# Reading a minibinder's interface with a SnoaL-like protein

The starting design was a helical minibinder of 71 residues, set against a SnoaL-like domain-containing protein from Mycobacteriales.

Target sequence: MTVQHTRAGAEPELGSPEAVLPALIVCEQLIADSFARADANRRATVADLFLEDGWQRLGPELMEGRESIRAAMGARDSADRRTMHSVSDLRVTAMPSEVELHVSYNLTLYMLTGANPCVPQSLATVEDVFVSRERTWWLQSRQVSVLATAD

Starting design: SSAAALAEALRAVYGDEGNEEAIQAFIKEAQELLEEYREKREKGIVKSLRDDQDVLAYALALPRRYFRRRR

Predicted structure:
């Protein structure tokens, strides 16, 4: 009996923990930094963490390029909008090369100026791709998929 | 090397002067943790991708033990 398990086109493999850890140390801090910038109402500066040709999708909204991210994210800042993002369950999903790291994580948003500040406003999953250029790690892409929102 | 890559990453994140001793202590503990994990993996004691994620999560938590504020 012969069982076929292989597919054309190899999928990226998760590298060994030893190969992944250095990149993950830096990239985990980039994730934390990005949401700290947003929660400080400095959302335009999140664009500084992306490559010039990087992109971000927030649900249905696609922002192509660092400057598109800067404009769209900056427009979301408001004195009446205070947020807290909580990141959990960070997992490495692929490391196709020593200069490219893929991760996924859960994201919980709280609206601190809302009627229910301790109740999640939304729940999402995020897929980030990081790329190292000249020994500096950058966000290549971020995809935020909203799973649920409060009314 | 693995040690050199870890040192570079730690300096990028915690790149405070005077942290070199803490960086080397982190590297030593992380390498020991990862070597023990590799040994268990080779013996078939741990076999799943979930275990790889668990050891990475433990290694990511180590910086709190080595990097002191204002020191």
């Amino acid at each position: 009996m012969t069982v076929q398990h292989t597919r054309a086109g190899a999928e990226p493999e998760l590298g060994s923990p030893e190969a992944v850890l250095p990149a993950l140390i830096v990239c985990e801090q980039l994730i934390a930094d990005s949401f700290a910038r947003a929660d400080a109402n400095r959302r335009a500066t999140v664009a500084d963490l992306f490559l010039e040709d990087g992109w971000q999708r927030l649900g249905p909204e696609l922002m192509e390029g660092r400057e598109s991210i800067r404009a769209a994210m900056g427009a979301r800042d408001s004195a009446d909008r205070r947020t807290m993002h909580s990141v959990s369950d960070l997992r490495v999903t692929a490391m196709p090369s020593e200069v490219e790291l893929h991760v996924s994580y859960n994201l919980t948003l709280y609206m601190l100026t809302g009627a229910n500040p301790c109740v999640p406003q939304s729940l999402a999953t995020v897929e980030d791709v990081f790329v190292s250029r000249e020994r500096t790690w950058w966000l290549q892409s971020r995809q935020v998929s909203v799973l649920a929102t409060a009314d | 090397s693995s040690a050199a890559a870890l040192a570079e990453a730690l300096r990028a994140v915690y790149g405070d002067e005077g942290n070199e001793e803490a960086i080397q202590a982190f590297i030593k503990e992380a390498q020991e943790l990862l070597e023990e994990y590799r040994e268990k993996r080779e013996k078939g004691i741990v076999k799943s991708l979930r275990d790889d994620q668990d050891v990475l999560a433990y290694a990511l938590a180590l910086p709190r033990r080595y990097f002191r504020r204002r020191r």

The binder lay across a largely nonpolar helical surface of the target. Its first helix covered target Leu21, Pro22, Ile25 and Val26, and its second reached Pro17, Glu18 and Ile25. Its third ran along the stretch from target Pro17 to Ile25 and met a neighbouring strand at Arg91 and Val92.

A script chose the substitutions, and each candidate was compared with the best design so far, called the reference. All structures and binding changes were computational predictions, with no measurement to confirm them.

## 1. Val13Ser

Binder Val13, in the first helix, rested against target Ile25, Val26 and Gln29. In silico, the Val13Ser variant's affinity declined sharply relative to the reference. No reliable bound pose emerged. Serine is smaller and polar, so it probably could not replace valine's cover of this mostly greasy patch.

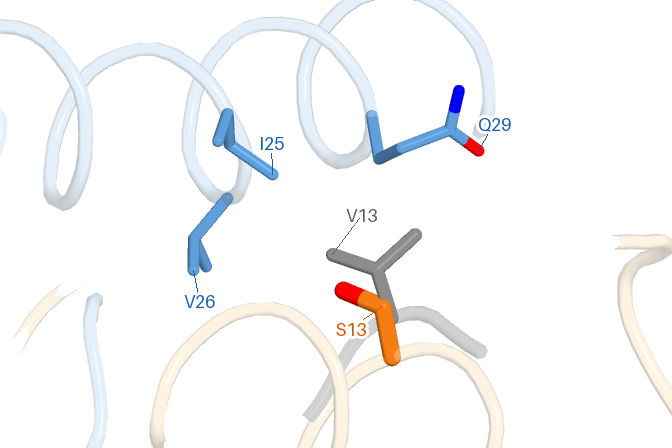
Val13Ser overlaid on the reference pose near target Ile25, Val26 and Gln29, with the old side chain gray, the new one orange and target residues blue. Only one of the repeated predictions is pictured each time, with dashes for its possible hydrogen bonds; the discussion ignores those that don't recur across predictions.

## 2. Leu56Ala

Binder Leu56, in the third helix, nestled among target Pro17, Val20, Leu21 and Leu24. Carrying Leu56Ala, the binder was predicted to bind far worse than the reference. Its placement became uncertain. Alanine's lone methyl group likely left much of this hydrophobic hollow empty.

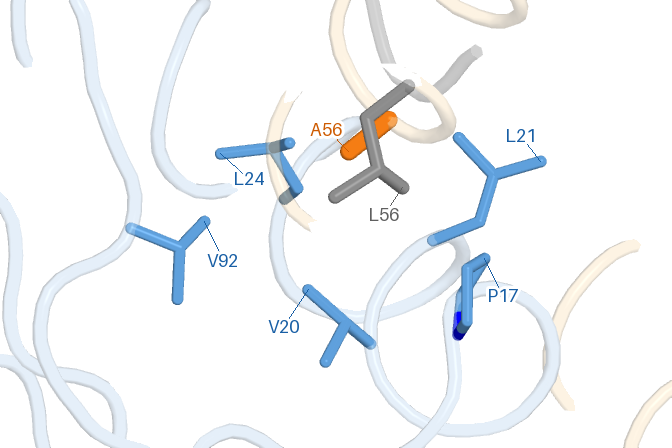
Leu56Ala overlaid on the reference pose, with target Pro17, Val20, Leu21, Leu24 and Val92.

## 3. Leu34Met/Arg38Lys

In the binder's second helix, Leu34 touched target Glu18, and Arg38 formed a salt bridge with it. The Leu34Met/Arg38Lys pair was expected to leave the binder less able to bind the target. Lys38 kept the bridge, while Met34 touched both Pro17 and Glu18 of the target. These contacts do not explain the decline, and neither substitution was tested alone.

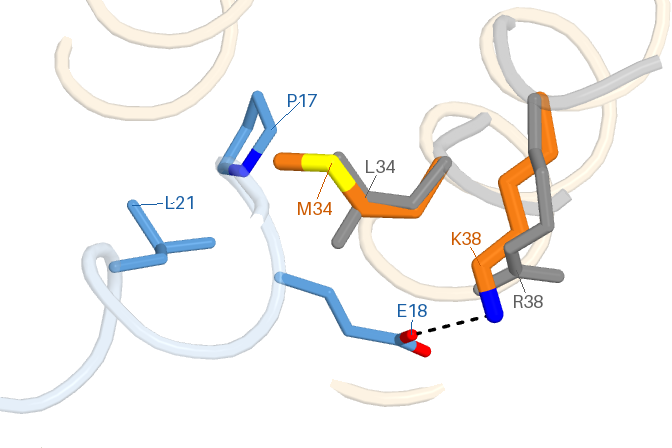
Leu34Met/Arg38Lys beside target Pro17, Glu18 and Leu21.

## 4. Asp52Phe/Leu56Phe

Binder Asp52 lay against target Pro17, one helical turn from Leu56 in its hollow. With both changed to phenylalanine, computed affinity fell below that of the reference.

Phe52 made no lasting contact. Phe56 kept target Val20 and Leu24 and reached Val92, but lost Pro17 and Leu21, while binder Ser2 picked up target Glu18. The two rings may have shifted how the binder sat.

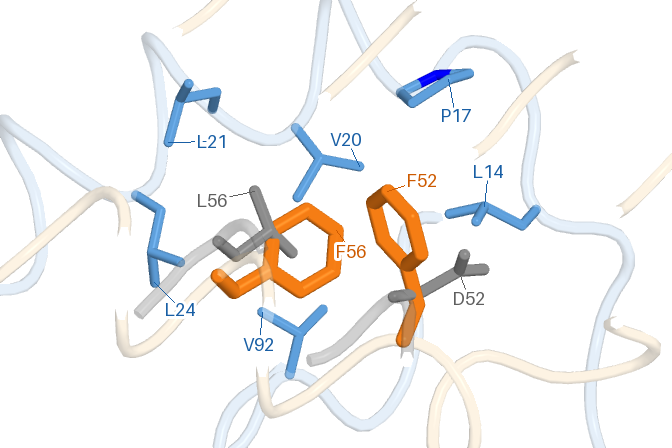
Asp52Phe/Leu56Phe with target Leu14, Pro17, Val20, Leu21, Leu24 and Val92.

## 5. Leu56Trp

This candidate put tryptophan where binder Leu56 met target Pro17, Val20, Leu21 and Leu24. With Leu56Trp, the binder was modelled as binding far worse than the reference. It could not be placed with confidence, plausibly because the rigid double ring was too large for the hollow.

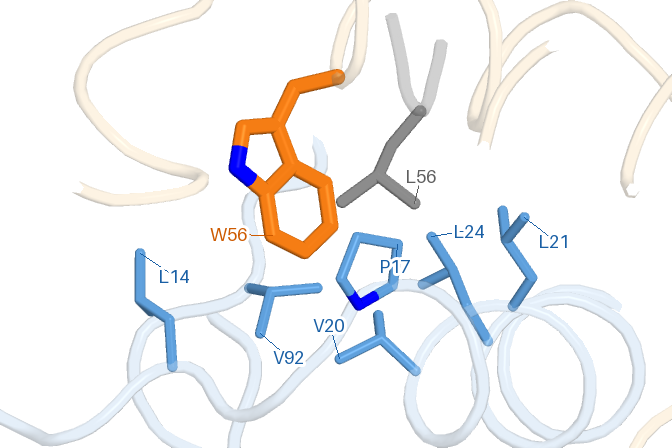
Leu56Trp among target Leu14, Pro17, Val20, Leu21, Leu24 and Val92.

## 6. Glu8Tyr/Leu49Met

Binder Glu8 formed a salt bridge with target Arg135, and binder Leu49 leaned on target Leu14. Together, Glu8Tyr and Leu49Met were predicted to leave the design much less able to bind. There was no dependable pose to inspect. Losing the charge opposite Arg135 is one possible cause, but the methionine may also have contributed.

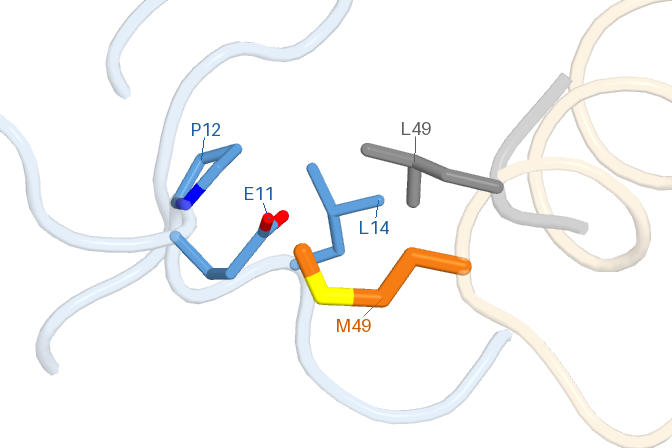
The Leu49Met substitution near target Glu11, Pro12 and Leu14.

## 7. Leu56Ile

Binder Leu56 was swapped for its isomer, isoleucine, in the hollow lined by target Pro17, Val20, Leu21 and Leu24. In silico, affinity dropped far below that of the reference.

Ile56 retained Pro17 and Val20 but lost both target leucines. Isoleucine branches closer to the backbone than leucine does, which suggests that shape mattered here even with size and greasiness matched.

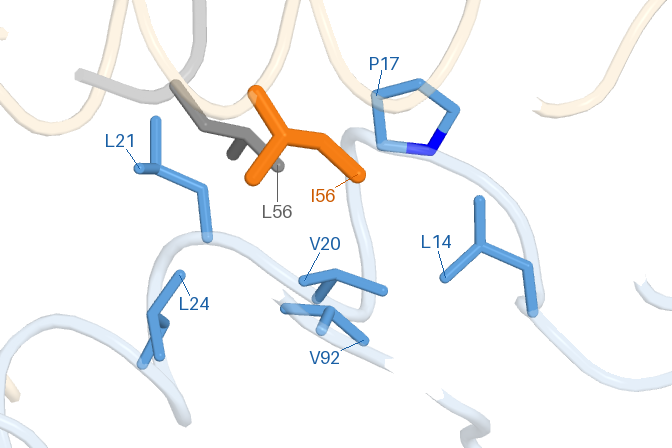
Leu56Ile with target Leu14, Pro17, Val20, Leu21, Leu24 and Val92.

## 8. Ala5Met

Near the start of the first helix, binder Ala5 touched target Pro22. Carrying Ala5Met, the binder was predicted to bind about as well as the reference, and the change was not kept. Met5 still touched only Pro22, so the longer chain apparently had room but found nothing more to grip.

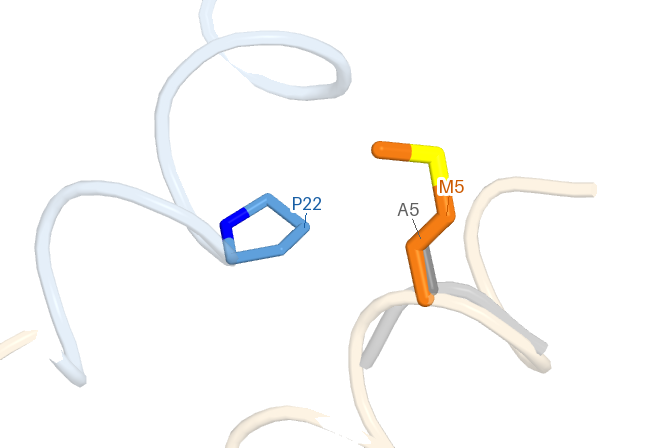
Ala5Met beside target Pro22.

## 9. Glu8Trp

Tryptophan replaced binder Glu8, the salt-bridge partner of target Arg135. The substitution was expected to leave the binder far less able to bind the target. No trustworthy pose was found. Both aromatic replacements tried here removed a negative charge, which fits a role for the bridge, although their bulk could also have been the problem.

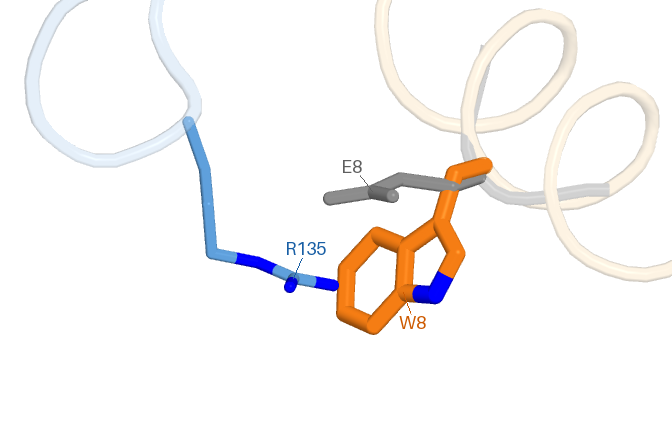
Glu8Trp overlaid on the reference pose, next to target Arg135.

## 10. Leu49Ile/Gln53Phe

Binder Leu49 touched target Leu14, while binder Gln53 lay against target Arg91 and hydrogen-bonded to the backbone of Val92. The Leu49Ile/Gln53Phe variant's computed affinity declined steeply relative to the reference.

The bound arrangement was uncertain. Phenylalanine's side chain cannot make that hydrogen bond, which may have mattered, but its effect cannot be separated from the isoleucine's.

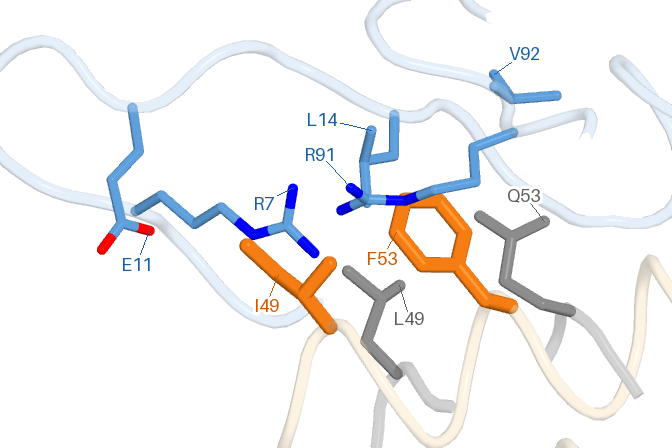
Leu49Ile/Gln53Phe with target Arg7, Glu11, Leu14, Arg91 and Val92.

## 11. Val55Glu

Binder Val55, in the third helix, sat against the ring of target Pro17. With Val55Glu, the binder was predicted to bind much worse than the reference. It found no convincing pose. Pressing a carboxylate against a nonpolar ring would strip away its water without offering a polar partner, a likely source of the loss.

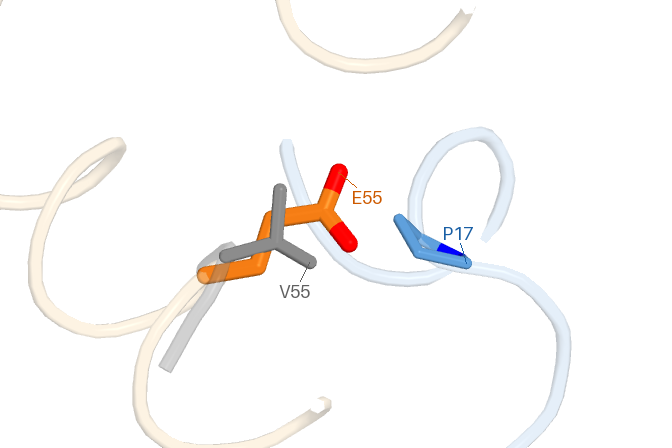
Val55Glu beside target Pro17.

## 12. Leu56Phe

Phenylalanine alone now replaced binder Leu56 amid target Pro17, Val20, Leu21 and Leu24. As modelled, Leu56Phe left the binder far less able to bind than the reference.

The ring gained target Val92 but lost Leu21, a contact that isoleucine had also lost. A flat ring probably fitted the hollow poorly. The predicted decline was milder in candidate 4, so Asp52Phe seems to have softened it, for reasons the contacts leave unclear.

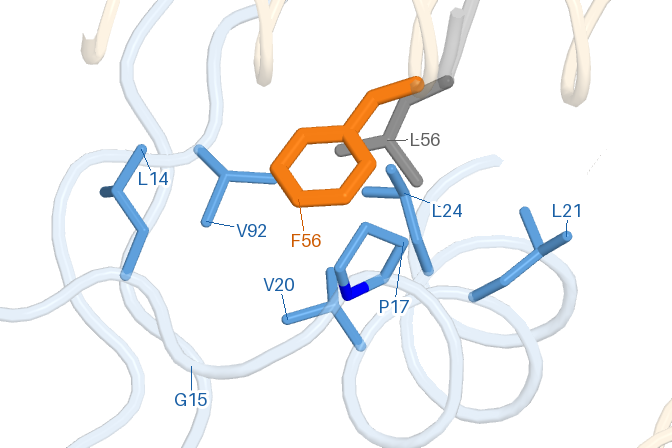
Leu56Phe with target residues including Pro17, Val20, Leu21, Leu24 and Val92.

## 13. Ala57Arg

Binder Ala57, in the third helix, had no persistent contact with the target. In silico, the Ala57Arg variant's affinity improved greatly over the reference, and this candidate became the new reference.

Arg57 made no persistent contact either, so the contacts do not explain the gain. An effect on the binder's own helix or on longer-range electrostatics is conceivable.

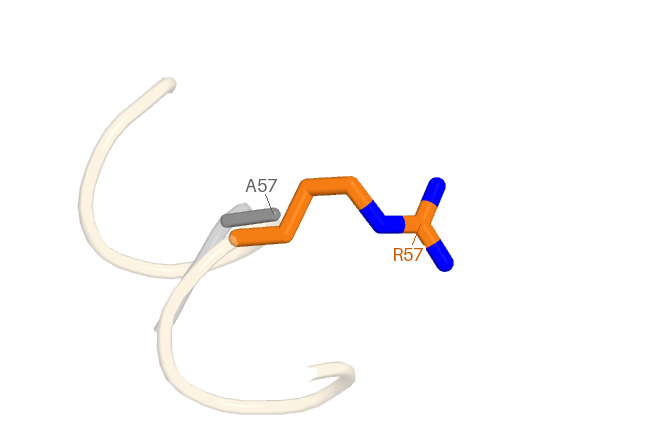
Ala57Arg, with no target residue near enough to be drawn.

## 14. Leu60Gly

In the reference carrying Arg57, binder Leu60 lay against target Leu24, Ile25 and Glu28. With Leu60Gly added, the binder was predicted to bind far worse. Gly60 merely grazed target Leu21. Removing the side chain probably cost hydrophobic packing, and glycine's flexibility may also have loosened the third helix.

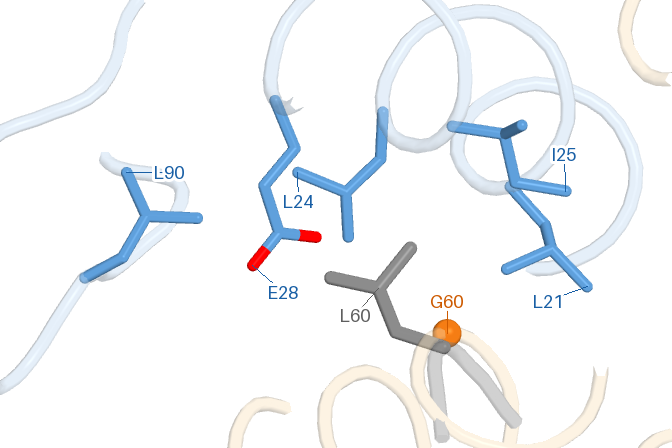
Leu60Gly with target Leu21, Leu24, Ile25, Glu28 and Leu90.

## 15. Asp52Met

Methionine replaced binder Asp52, which bordered target Pro17. Asp52Met was expected to leave the binder much less able to bind than the reference.

Met52 touched both Leu14 and Pro17 of the target, but binder Val55 lost its hold on Pro17. The longer side chain may have won its new contact by disturbing the packing next door.

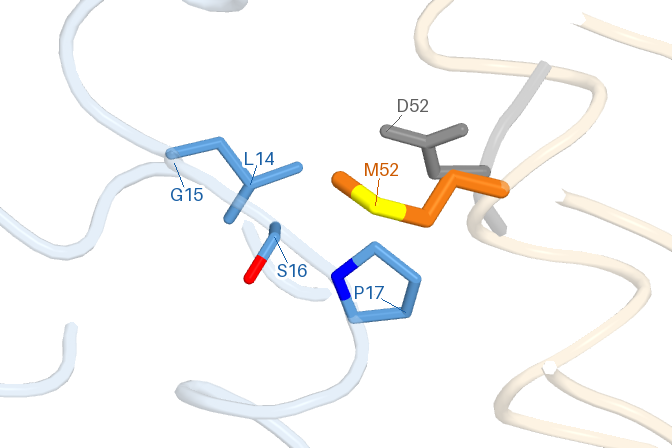
Asp52Met beside target Leu14, Gly15, Ser16 and Pro17.

## 16. Pro63Lys

Binder Pro63 sat late in the third helix, without a stable contact on the target. The Pro63Lys variant's computed affinity improved over the reference, and the substitution was carried forward alongside Ala57Arg.

Lys63 lay against target Ile25 and formed a salt bridge with Glu28, while binder Val13 lost contact with Ile25. Lysine seems suited to this spot, offering a hydrocarbon stem to the isoleucine and a positive tip to the glutamate. Removing proline may also have steadied the helix.

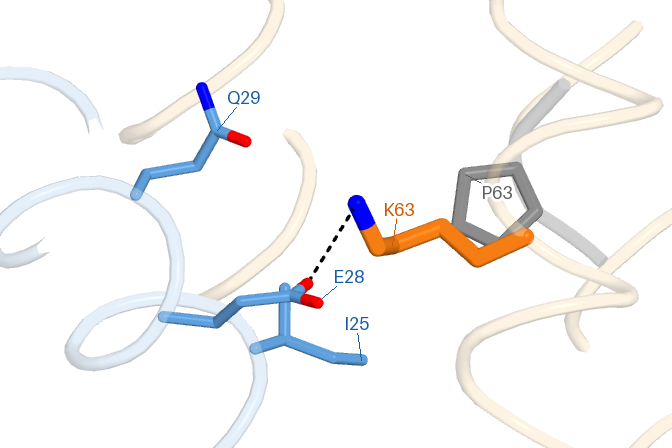
Pro63Lys with target Ile25, Glu28 and Gln29.

## 17. Val46Ala/Gln53Asn

Binder Val46 lay in a loop with no regular target contact, while Gln53 touched target Arg91 and hydrogen-bonded to the Val92 backbone. Carrying Val46Ala/Gln53Asn, the binder was predicted to bind better than the reference, and both substitutions were kept.

Asn53 preserved those interactions and also nestled against Val92. Binder Leu56 reached target Val92 too, and binder Val13 regained target Ile25. The shorter amide may have let the helix sit closer to the strand, though neither substitution can be credited alone.

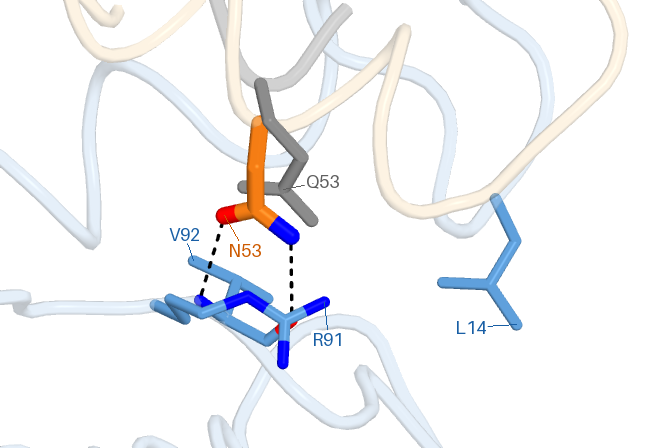
The Gln53Asn substitution near target Leu14, Arg91 and Val92.

## The resulting design

The best design overall was candidate 17, carrying Val46Ala/Gln53Asn/Ala57Arg/Pro63Lys. It was predicted to bind far better than the starting design, with a confidently modelled interface.

Final sequence: SSAAALAEALRAVYGDEGNEEAIQAFIKEAQELLEEYREKREKGIAKSLRDDNDVLRYALALKRRYFRRRR

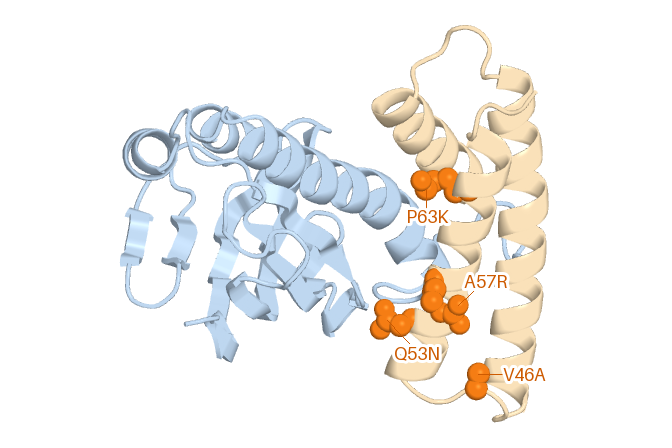
The whole final complex, with the target pale blue, the binder pale orange and side chains that differ from the start as orange spheres.

## What this target wants from a binder

The predictions favor closely fitted aliphatic side chains over the target's helix. Binder position 56 wants leucine against target Pro17, Val20, Leu21 and Leu24, since smaller, differently branched and aromatic replacements all fared much worse. Binder Val13, Val55 and Leu60 appear to carry the surrounding nonpolar contact, while position 5 accepted either alanine or methionine.

Around that core, the predictions favor matched polar partners: binder Glu8 opposite target Arg135, Lys63 opposite target Glu28, and an amide at position 53 for the target's Val92 backbone. The final model also paired binder Arg38 with target Glu18 and binder Arg64 with target Glu28, though neither was tested in isolation. Arginine was strongly favored at binder position 57 despite having no steady partner on the target.

The predictions argue against reshaping binder Leu56, stripping the side chain from position 60, putting serine at 13 or a negative charge at 55, and trading Glu8 for an aromatic ring. They also caution against chasing extra contact, as with methionine at 52, where the new side chain may unsettle packing that is already in place.